Designing a minibinder against a Deinococci AbiEii/AbiGii toxin family nucleotidyl transferase

Target sequence: MNLEQIHARLAALALPPGEFVLHSSASLVLRGILPEAVDLDIVARGPAWSRALELVAATAATLDRGRQDLRVKVGDDVEIYDGWLGEPAAAVVARAEVVAGVPCAPLADVIAMKERLDRPKDRRHLALIRAHLQERGGRLDAS

Starting binder sequence: SFRAAWEAAIAMLRRMYIIARARGRGIPESSLEMISAVYRAINDARRAQDDDDDDDEYRRRRRRRQ

Backbone model:
Amino acid sequence: MNLEQIHARLAALALPPGEFVLHSSASLVLRGILPEAVDLDIVARGPAWSRALELVAATAATLDRGRQDLRVKVGDDVEIYDGWLGEPAAAVVARAEVVAGVPCAPLADVIAMKERLDRPKDRRHLALIRAHLQERGGRLDAS
Amino acid sequence: SFRAAWEAAIAMLRRMYIIARARGRGIPESSLEMISAVYRAINDARRAQDDDDDDDEYRRRRRRRQ
């Protein structure tokens, strides 16, 4: 999914404004760090999490257990969580930053997640983040 | 069992949807909050039994979907 496809996919979910964030690779697409993401990772609280449960009740969407968080899967390309790596969704969503019109996890949160997971893919993404920040004259830890 | 409790809670969510649809309404927000708390309690109980077996599985977790 490129930037336009991410916007369209999010709009189709009809999640309540202010109650969710886009996390991980899709947030990096909106920041111009990646050209595309395979799927959307969404962290949802309150009415947005309630909307995810309605999708499970009304459609082919499924609810399963993540390692630490509940997960709603919508098709093959969307995952909606009630937390993130054990942190409650309310706290994660409270830190939201608007990027390209979309509420996203702060870049520092994405960096911290990828440093913790430390998969080869995460190391590649961290290198792209650093290169992006250097080209813009930026700092690695955005506040 | 955790599986049986999980499946019962899924069946309850779908029953709430059937009832809401028959009444021409969405599922009440308070009902969705209650069932969400049930799911979290089931998952927390499972995790509490598994705490001594923390293998860093999530450090190797793949996010790629094809």
């Amino acid at each position: 999914m490129n930037l336009e496809q991410i916007h369209a996919r999010l709009a189709a979910l009809a999640l309540p404004p202010g109650e969710f964030v886009l996390h991980s690779s899709a947030s990096l697409v909106l920041r111009g760090i990646l050209p595309e993401a395979v799927d959307l990772d969404i962290v949802a609280r309150g009415p947005a999490w309630s909307r995810a449960l309605e999708l499970v009740a009304a459609t082919a969407a499924t609810l399963d257990r993540g390692r630490q968080d509940l997960r709603v899967k919508v098709g093959d390309d969307v995952e909606i969580y009630d937390g993130w790596l054990g942190e409650p969704a309310a706290a994660v969503v409270a830190r939201a930053e608007v990027v390209a019109g979309v509420p996203c996890a702060p870049l520092a949160d994405v960096i911290a997640m990828k440093e913790r997971l430390d998969r080869p893919k995460d190391r590649r993404h961290l290198a792209l983040i650093r290169a992006h920040l250097q080209e813009r004259g930026g700092r690695l830890d955005a506040s | 069992s955790f599986r049986a409790a999980w499946e019962a809670a899924i069946a309850m969510l779908r029953r709430m949807y059937i009832i809401a649809r028959a009444r021409g309404r969405g599922i009440p927000e308070s009902s969705l909050e209650m069932i969400s708390a049930v799911y979290r309690a089931i998952n927390d109980a499972r995790r509490a039994q598994d705490d001594d077996d923390d293998d860093d599985e999530y450090r190797r977790r793949r996010r790629r979907r094809q």

All structures and changes in binding described here are computed predictions, unconfirmed by measurement.

1. Q: Binder loop residue R65 touches target D39 and forms a salt bridge with target E79. What does R65->Q do? A: It is predicted to be tolerated, and the starting design remains the reference, the best so far. Glutamine finds no lasting partner and the binder shifts, so the salt bridge appears dispensable.

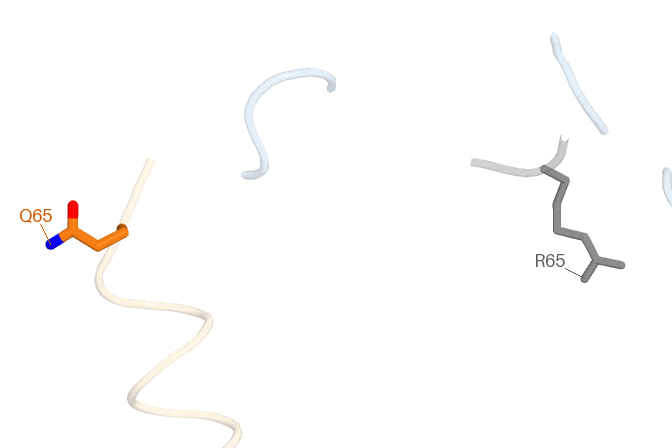
Binder R65->Q, with the old binder overlaid on the new pose, the old side chain gray and the new orange; no target residue (blue in the close-ups) is near enough to draw. Dashes in these pictures mark polar contacts in a single prediction; the discussion ignores those that don't recur across predictions.

2. Q: Binder L13, in helix 1, rests against target V56 and A57, while S36, in helix 2, hydrogen-bonds to target W49. How do L13->M and S36->F fare together? A: They are predicted to impair binding. No reliable placement emerges. Phenylalanine cannot keep serine's hydrogen bond and may be too bulky, but either mutation could be responsible.

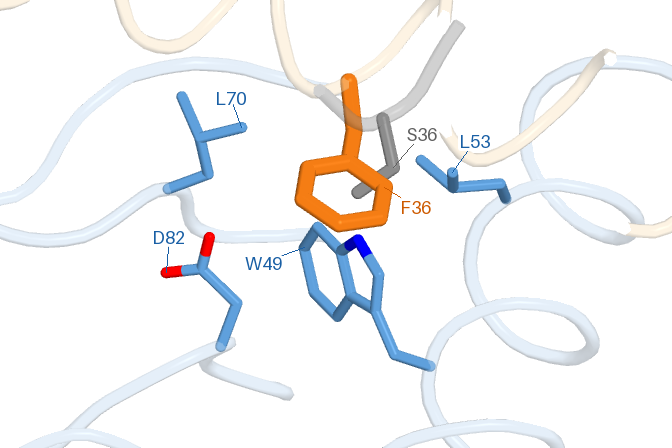
Binder S36->F with target W49, L53, L70 and D82.

3. Q: Binder R46, in helix 2, lies against the similarly charged target R65. What follows from R46->F? A: Predicted binding is about the same, and the reference stays. Phenylalanine still contacts target R65, but the binder shifts and its R47 loses a hydrogen bond to the target R67 backbone, perhaps offsetting any relief from repulsion.

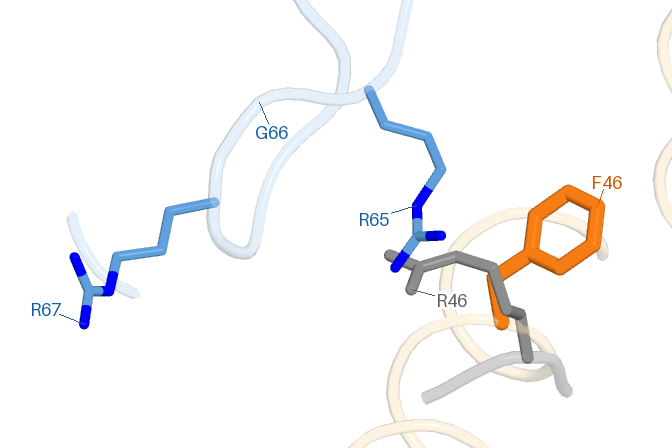
Binder R46->F with target R65, G66 and R67.

4. Q: What if binder S36, the hydrogen-bond partner of target W49, undergoes S36->T? A: This is predicted to be advantageous, and the candidate becomes the reference. Threonine keeps the bond and also nestles against W49, probably through its extra methyl group.

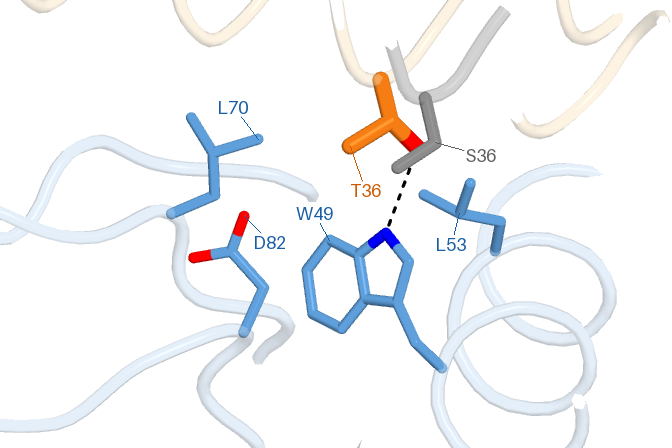
Binder S36->T with target W49, L53, L70 and D82.

5. Q: Binder R14, in helix 1, only grazes target V56, A57 and A61. What does R14->P do? A: It is predicted to be severely damaging, leaving no dependable model of the complex. Proline lacks a backbone NH and probably disrupts the helix right beside binder L13.

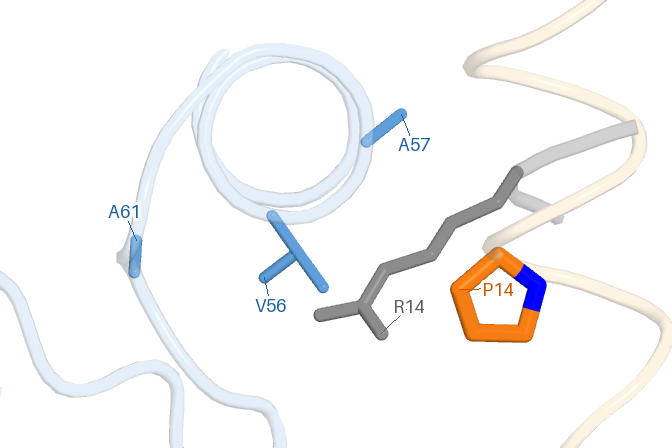
Binder R14->P, overlaid on the earlier pose, with target V56, A57 and A61.

6. Q: Binder L13 contacts target V56 and A57, and L32, in helix 2, contacts target S50 and L53. What comes of L13->A with L32->K? A: The pair is predicted to impair binding greatly, and the binder's placement becomes uncertain. Shrinking one leucine and replacing the other with a charge plausibly weakens hydrophobic packing, though their effects cannot be separated.

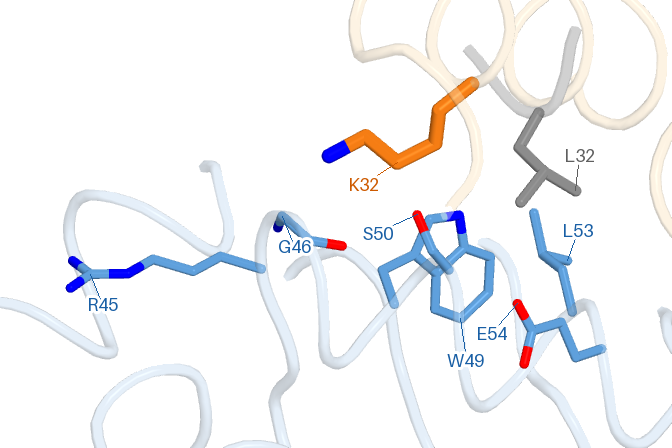
Binder L32->K with target R45, G46, W49, S50, L53 and E54.

7. Q: Binder I10, in helix 1, has no consistent target contact, while Y39, in helix 2, leans on target L63 and L70. How does I10->L with Y39->F compare? A: The candidate is predicted to improve binding greatly and becomes the reference. L10 reaches target L63, F39 keeps both leucine contacts, and binder R14 meets target A57. Better reach and removal of a polar hydroxyl could both suit this greasy patch, so neither mutation can claim the gain alone.

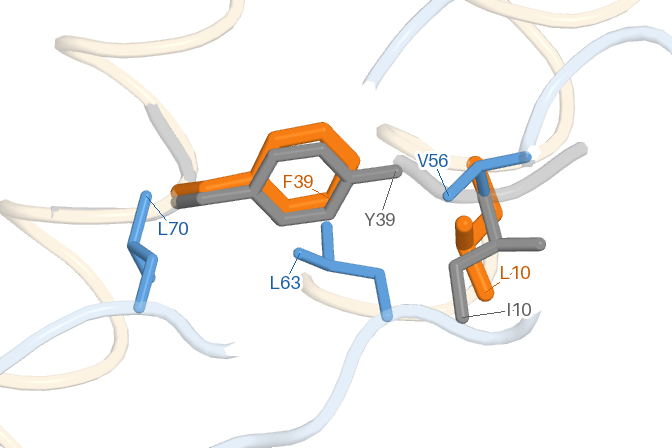
Binder I10->L and Y39->F with target V56, L63 and L70.

8. Q: Binder Y17, in helix 1, covers target A57 and A58, and R40, in helix 2, forms a salt bridge with target D82. What do Y17->F and R40->I do together? A: They are predicted to be severely damaging. F17 still covers the alanines, while I40 touches target L70 but cannot pair with D82. The binder shifts, and its I27 loses a backbone hydrogen bond to target E54. The missing salt bridge is a plausible cause, though it is not isolated here.

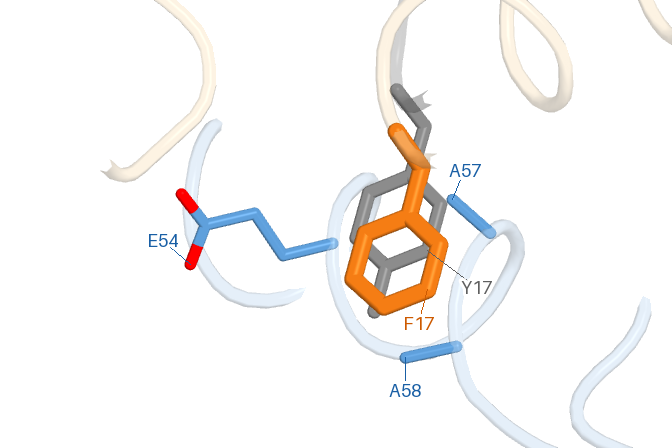
Binder Y17->F with target E54, A57 and A58.

9. Q: Binder loop residue R60 makes no persistent target contact. What is the effect of R60->E? A: The mutation is predicted to improve binding and is carried into the reference. Glutamate makes no lasting contact either, but the binder shifts. Its R40 meets target L70, and its N43 touches target G66 and hydrogen-bonds to the target R67 backbone. Binder W6 and L10 leave target L70 and L63, respectively. Any benefit seems indirect, perhaps from altered charge in the arginine-rich tail.

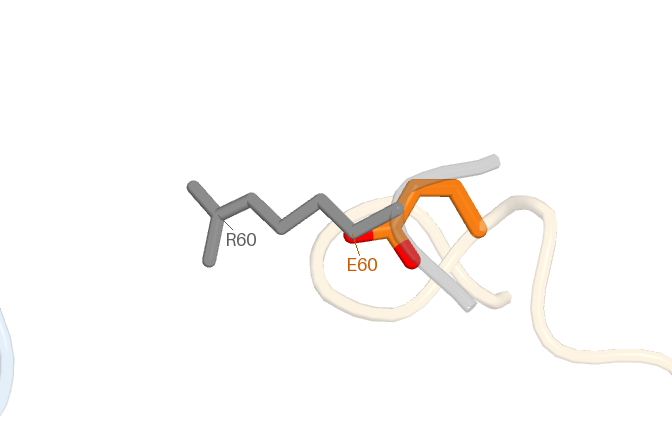
Binder R60->E, with the old binder overlaid on the new pose and no target residue near enough to draw.

10. Q: Binder E29, in helix 2, now just brushes target P47 and S50. How does E29->V fare? A: It is predicted to be damaging. Valine holds no regular contact and the binder moves. The contacts explain little, though valine is less comfortable in helices than glutamate.

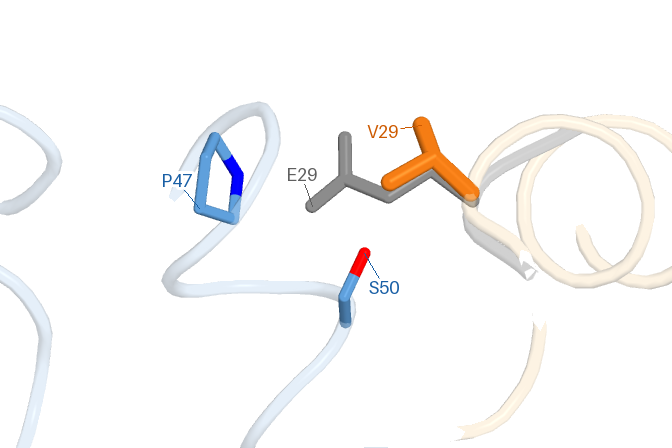
Binder E29->V with target P47 and S50.

11. Q: Binder N43, in helix 2, touches target G66 and hydrogen-bonds to the backbone of target G66 and R67. What happens with N43->L? A: A large impairment of binding is predicted. Leucine lies along target R65, G66 and R67, but its side chain cannot hydrogen-bond. The binder shifts, with its T36 and R40 losing their packing against target W49 and L70. Although binder R47 gains a bond to the target R67 backbone, this loop seems to need a polar partner at position 43.

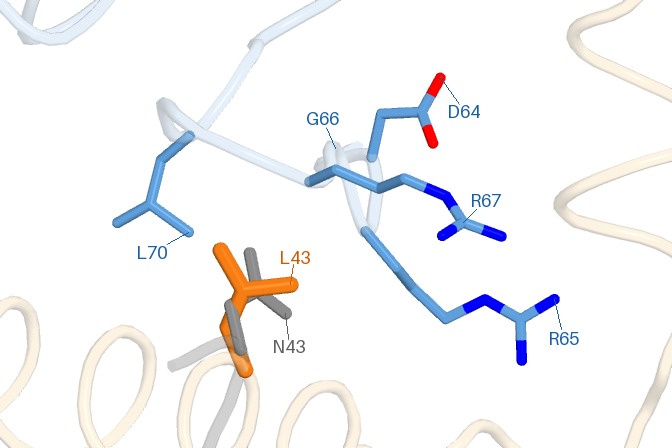
Binder N43->L with target D64, R65, G66, R67 and L70.

12. Q: Binder R3, in helix 1, sits near the positive charge of target R65. What does R3->Q bring? A: It is predicted to impair binding. Glutamine hydrogen-bonds to target R65, but binder N43 loses its packing on target G66 and its bond to the target R67 backbone. Binder R46 bonds to the G66 backbone while approaching R67's like charge. This rearrangement may outweigh the local gain.

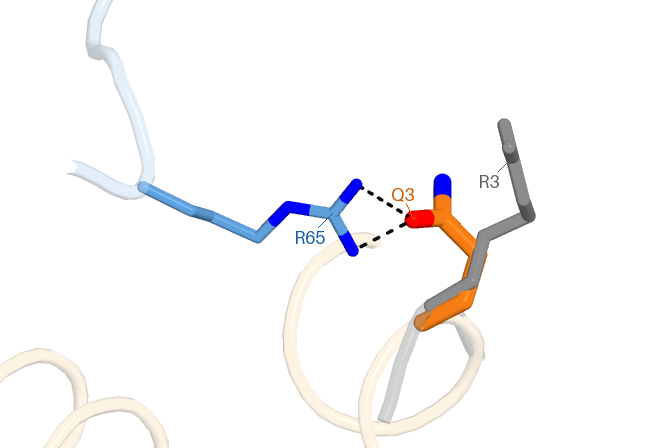
Binder R3->Q with target R65.

13. Q: Binder loop residue I27 makes a backbone hydrogen bond with target E54, and binder R46 lies near target R65. What results from I27->F with R46->Q? A: The combination is predicted to be highly damaging. F27 presses against target L53 and E54 without the backbone bond, and Q46 hydrogen-bonds to target R65. Binder L13 leaves target A57, and binder N43 loses its bond to target R67. Since position 46 accepted phenylalanine earlier, bulk at 27 is the likelier cause, though unproven.

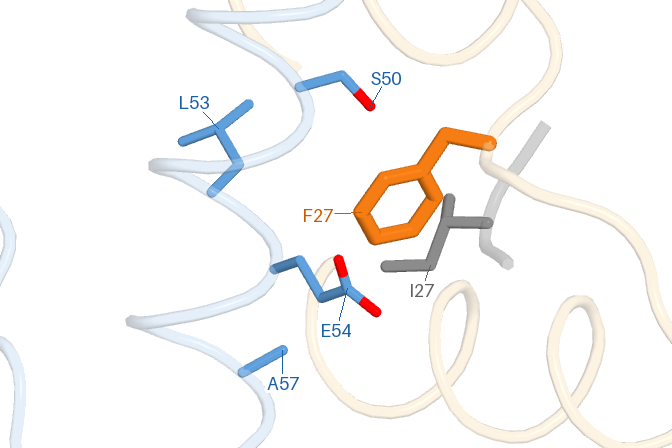
Binder I27->F with target S50, L53, E54 and A57.

14. Q: Binder T36 both touches and hydrogen-bonds to target W49. What does T36->D do? A: It is predicted to impair binding severely. Aspartate hardly reaches W49, and the binder adopts a different pose. A negative charge probably fits poorly near the target's hydrophobic residues and acidic D82.

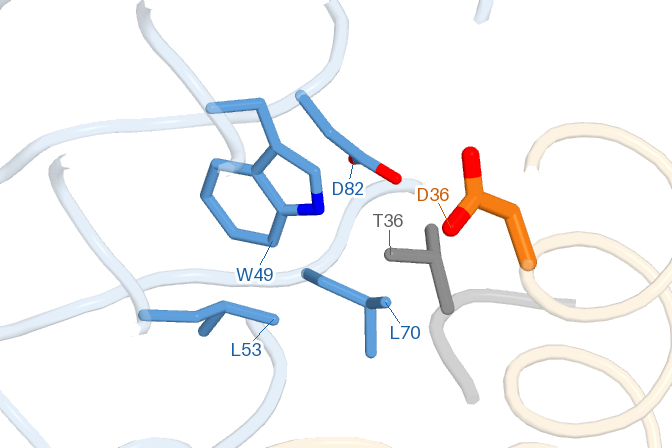
Binder T36->D with target W49, L53, L70 and D82.

15. Q: Binder F39 sits against target L63 and L70. What comes of F39->V? A: The mutation is predicted to be tolerated, leaving the reference unchanged. Valine keeps both contacts, and binder L10 returns to target L63, although binder I27 loses its bond to target E54. An aromatic ring appears unnecessary here.

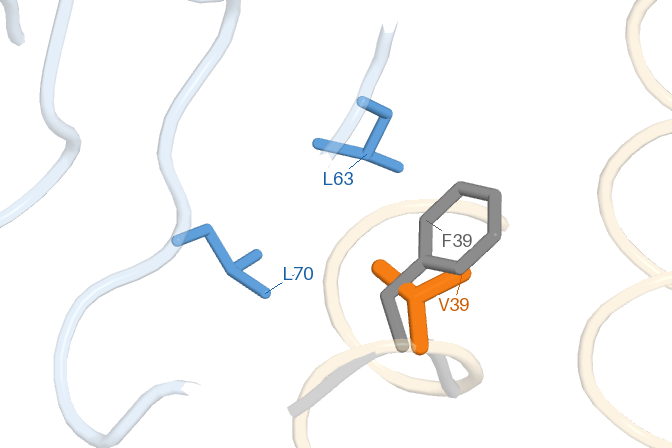
Binder F39->V with target L63 and L70.

16. Q: Binder Y17 lies over target A57 and A58. How does Y17->N compare? A: It is predicted to be very damaging, with no trustworthy pose. Small, polar asparagine probably cannot cover the alanines as a broad ring does.

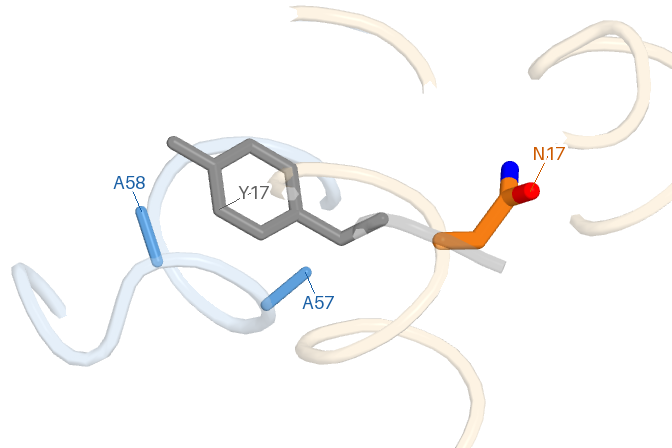
Binder Y17->N, overlaid on the earlier pose, with target A57 and A58.

17. Q: Binder R47, in helix 2, rests on target Q68. What follows from R47->E? A: Predicted binding is impaired. Glutamate contacts target R67 instead, without forming a salt bridge, and binder N43 loses its packing on target G66 and its bond to the target R67 backbone. As with R3->Q, disturbing N43 may be the cost.

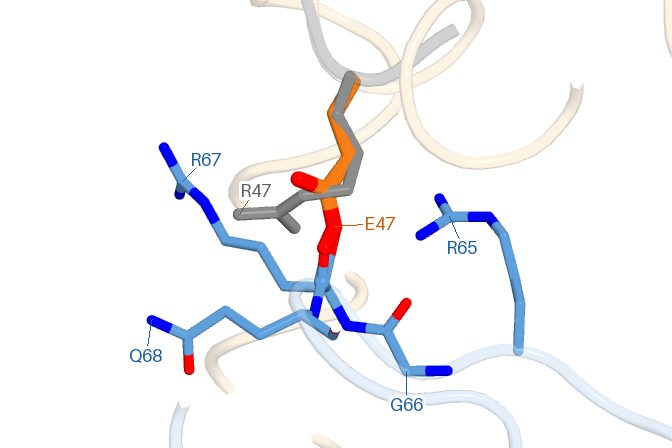
Binder R47->E with target R65, G66, R67 and Q68.

18. Q: Binder R40 touches target L70 and pairs with target D82. What does R40->W do? A: It is predicted to be severely damaging, and no convincing complex forms. Tryptophan adds bulk and, like isoleucine earlier, removes the charge, suggesting that the salt bridge matters.

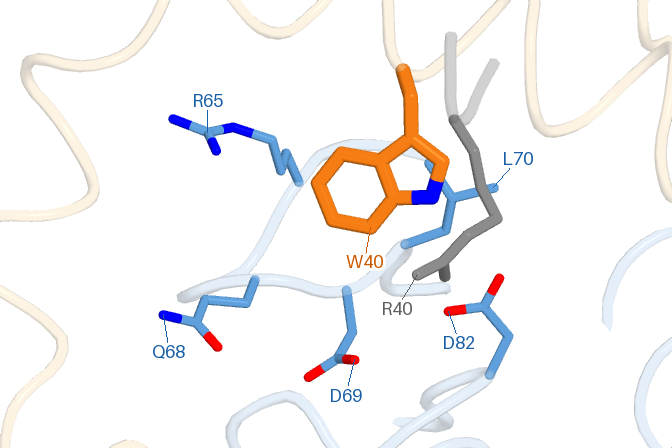
Binder R40->W with target R65, Q68, D69, L70 and D82.

The best design overall is candidate 9, carrying I10->L, S36->T, Y39->F and R60->E. It is predicted to bind far better than the starting design, with a confidently modelled interface.

Final binder sequence: SFRAAWEAALAMLRRMYIIARARGRGIPESSLEMITAVFRAINDARRAQDDDDDDDEYRERRRRRQ

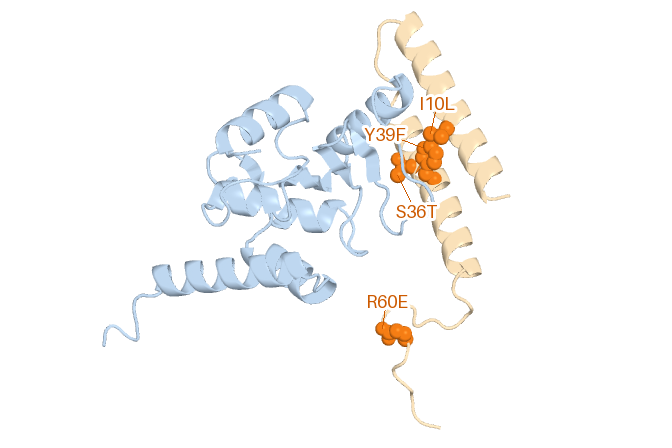
The final complex, with the target pale blue, the binder pale orange and side chains that differ from the start as orange spheres.

What does this target want from a binder? The predictions favor hydrophobic cover for its helical face: binder L13 on target V56 and A57, a large ring at binder 17 on target A57 and A58, and binder L32 on target S50 and L53. Binder W6, never varied, lies along target L63, D64 and R65. Binder position 39 accepts phenylalanine or valine against target L63 and L70, with L10 nearby.

The favored polar anchors are threonine at binder 36 for target W49, arginine at 40 for target D82, and asparagine at 43 for the target G66 and R67 backbone. The models argue against proline at binder 14, a small polar residue at 17, valine at 29, aspartate at 36, hydrophobic replacements at 40 or 43, and probably added bulk at 27. They also favor keeping binder R3 and R47, since improving the apparent charge match with the target's arginines can cost contacts elsewhere.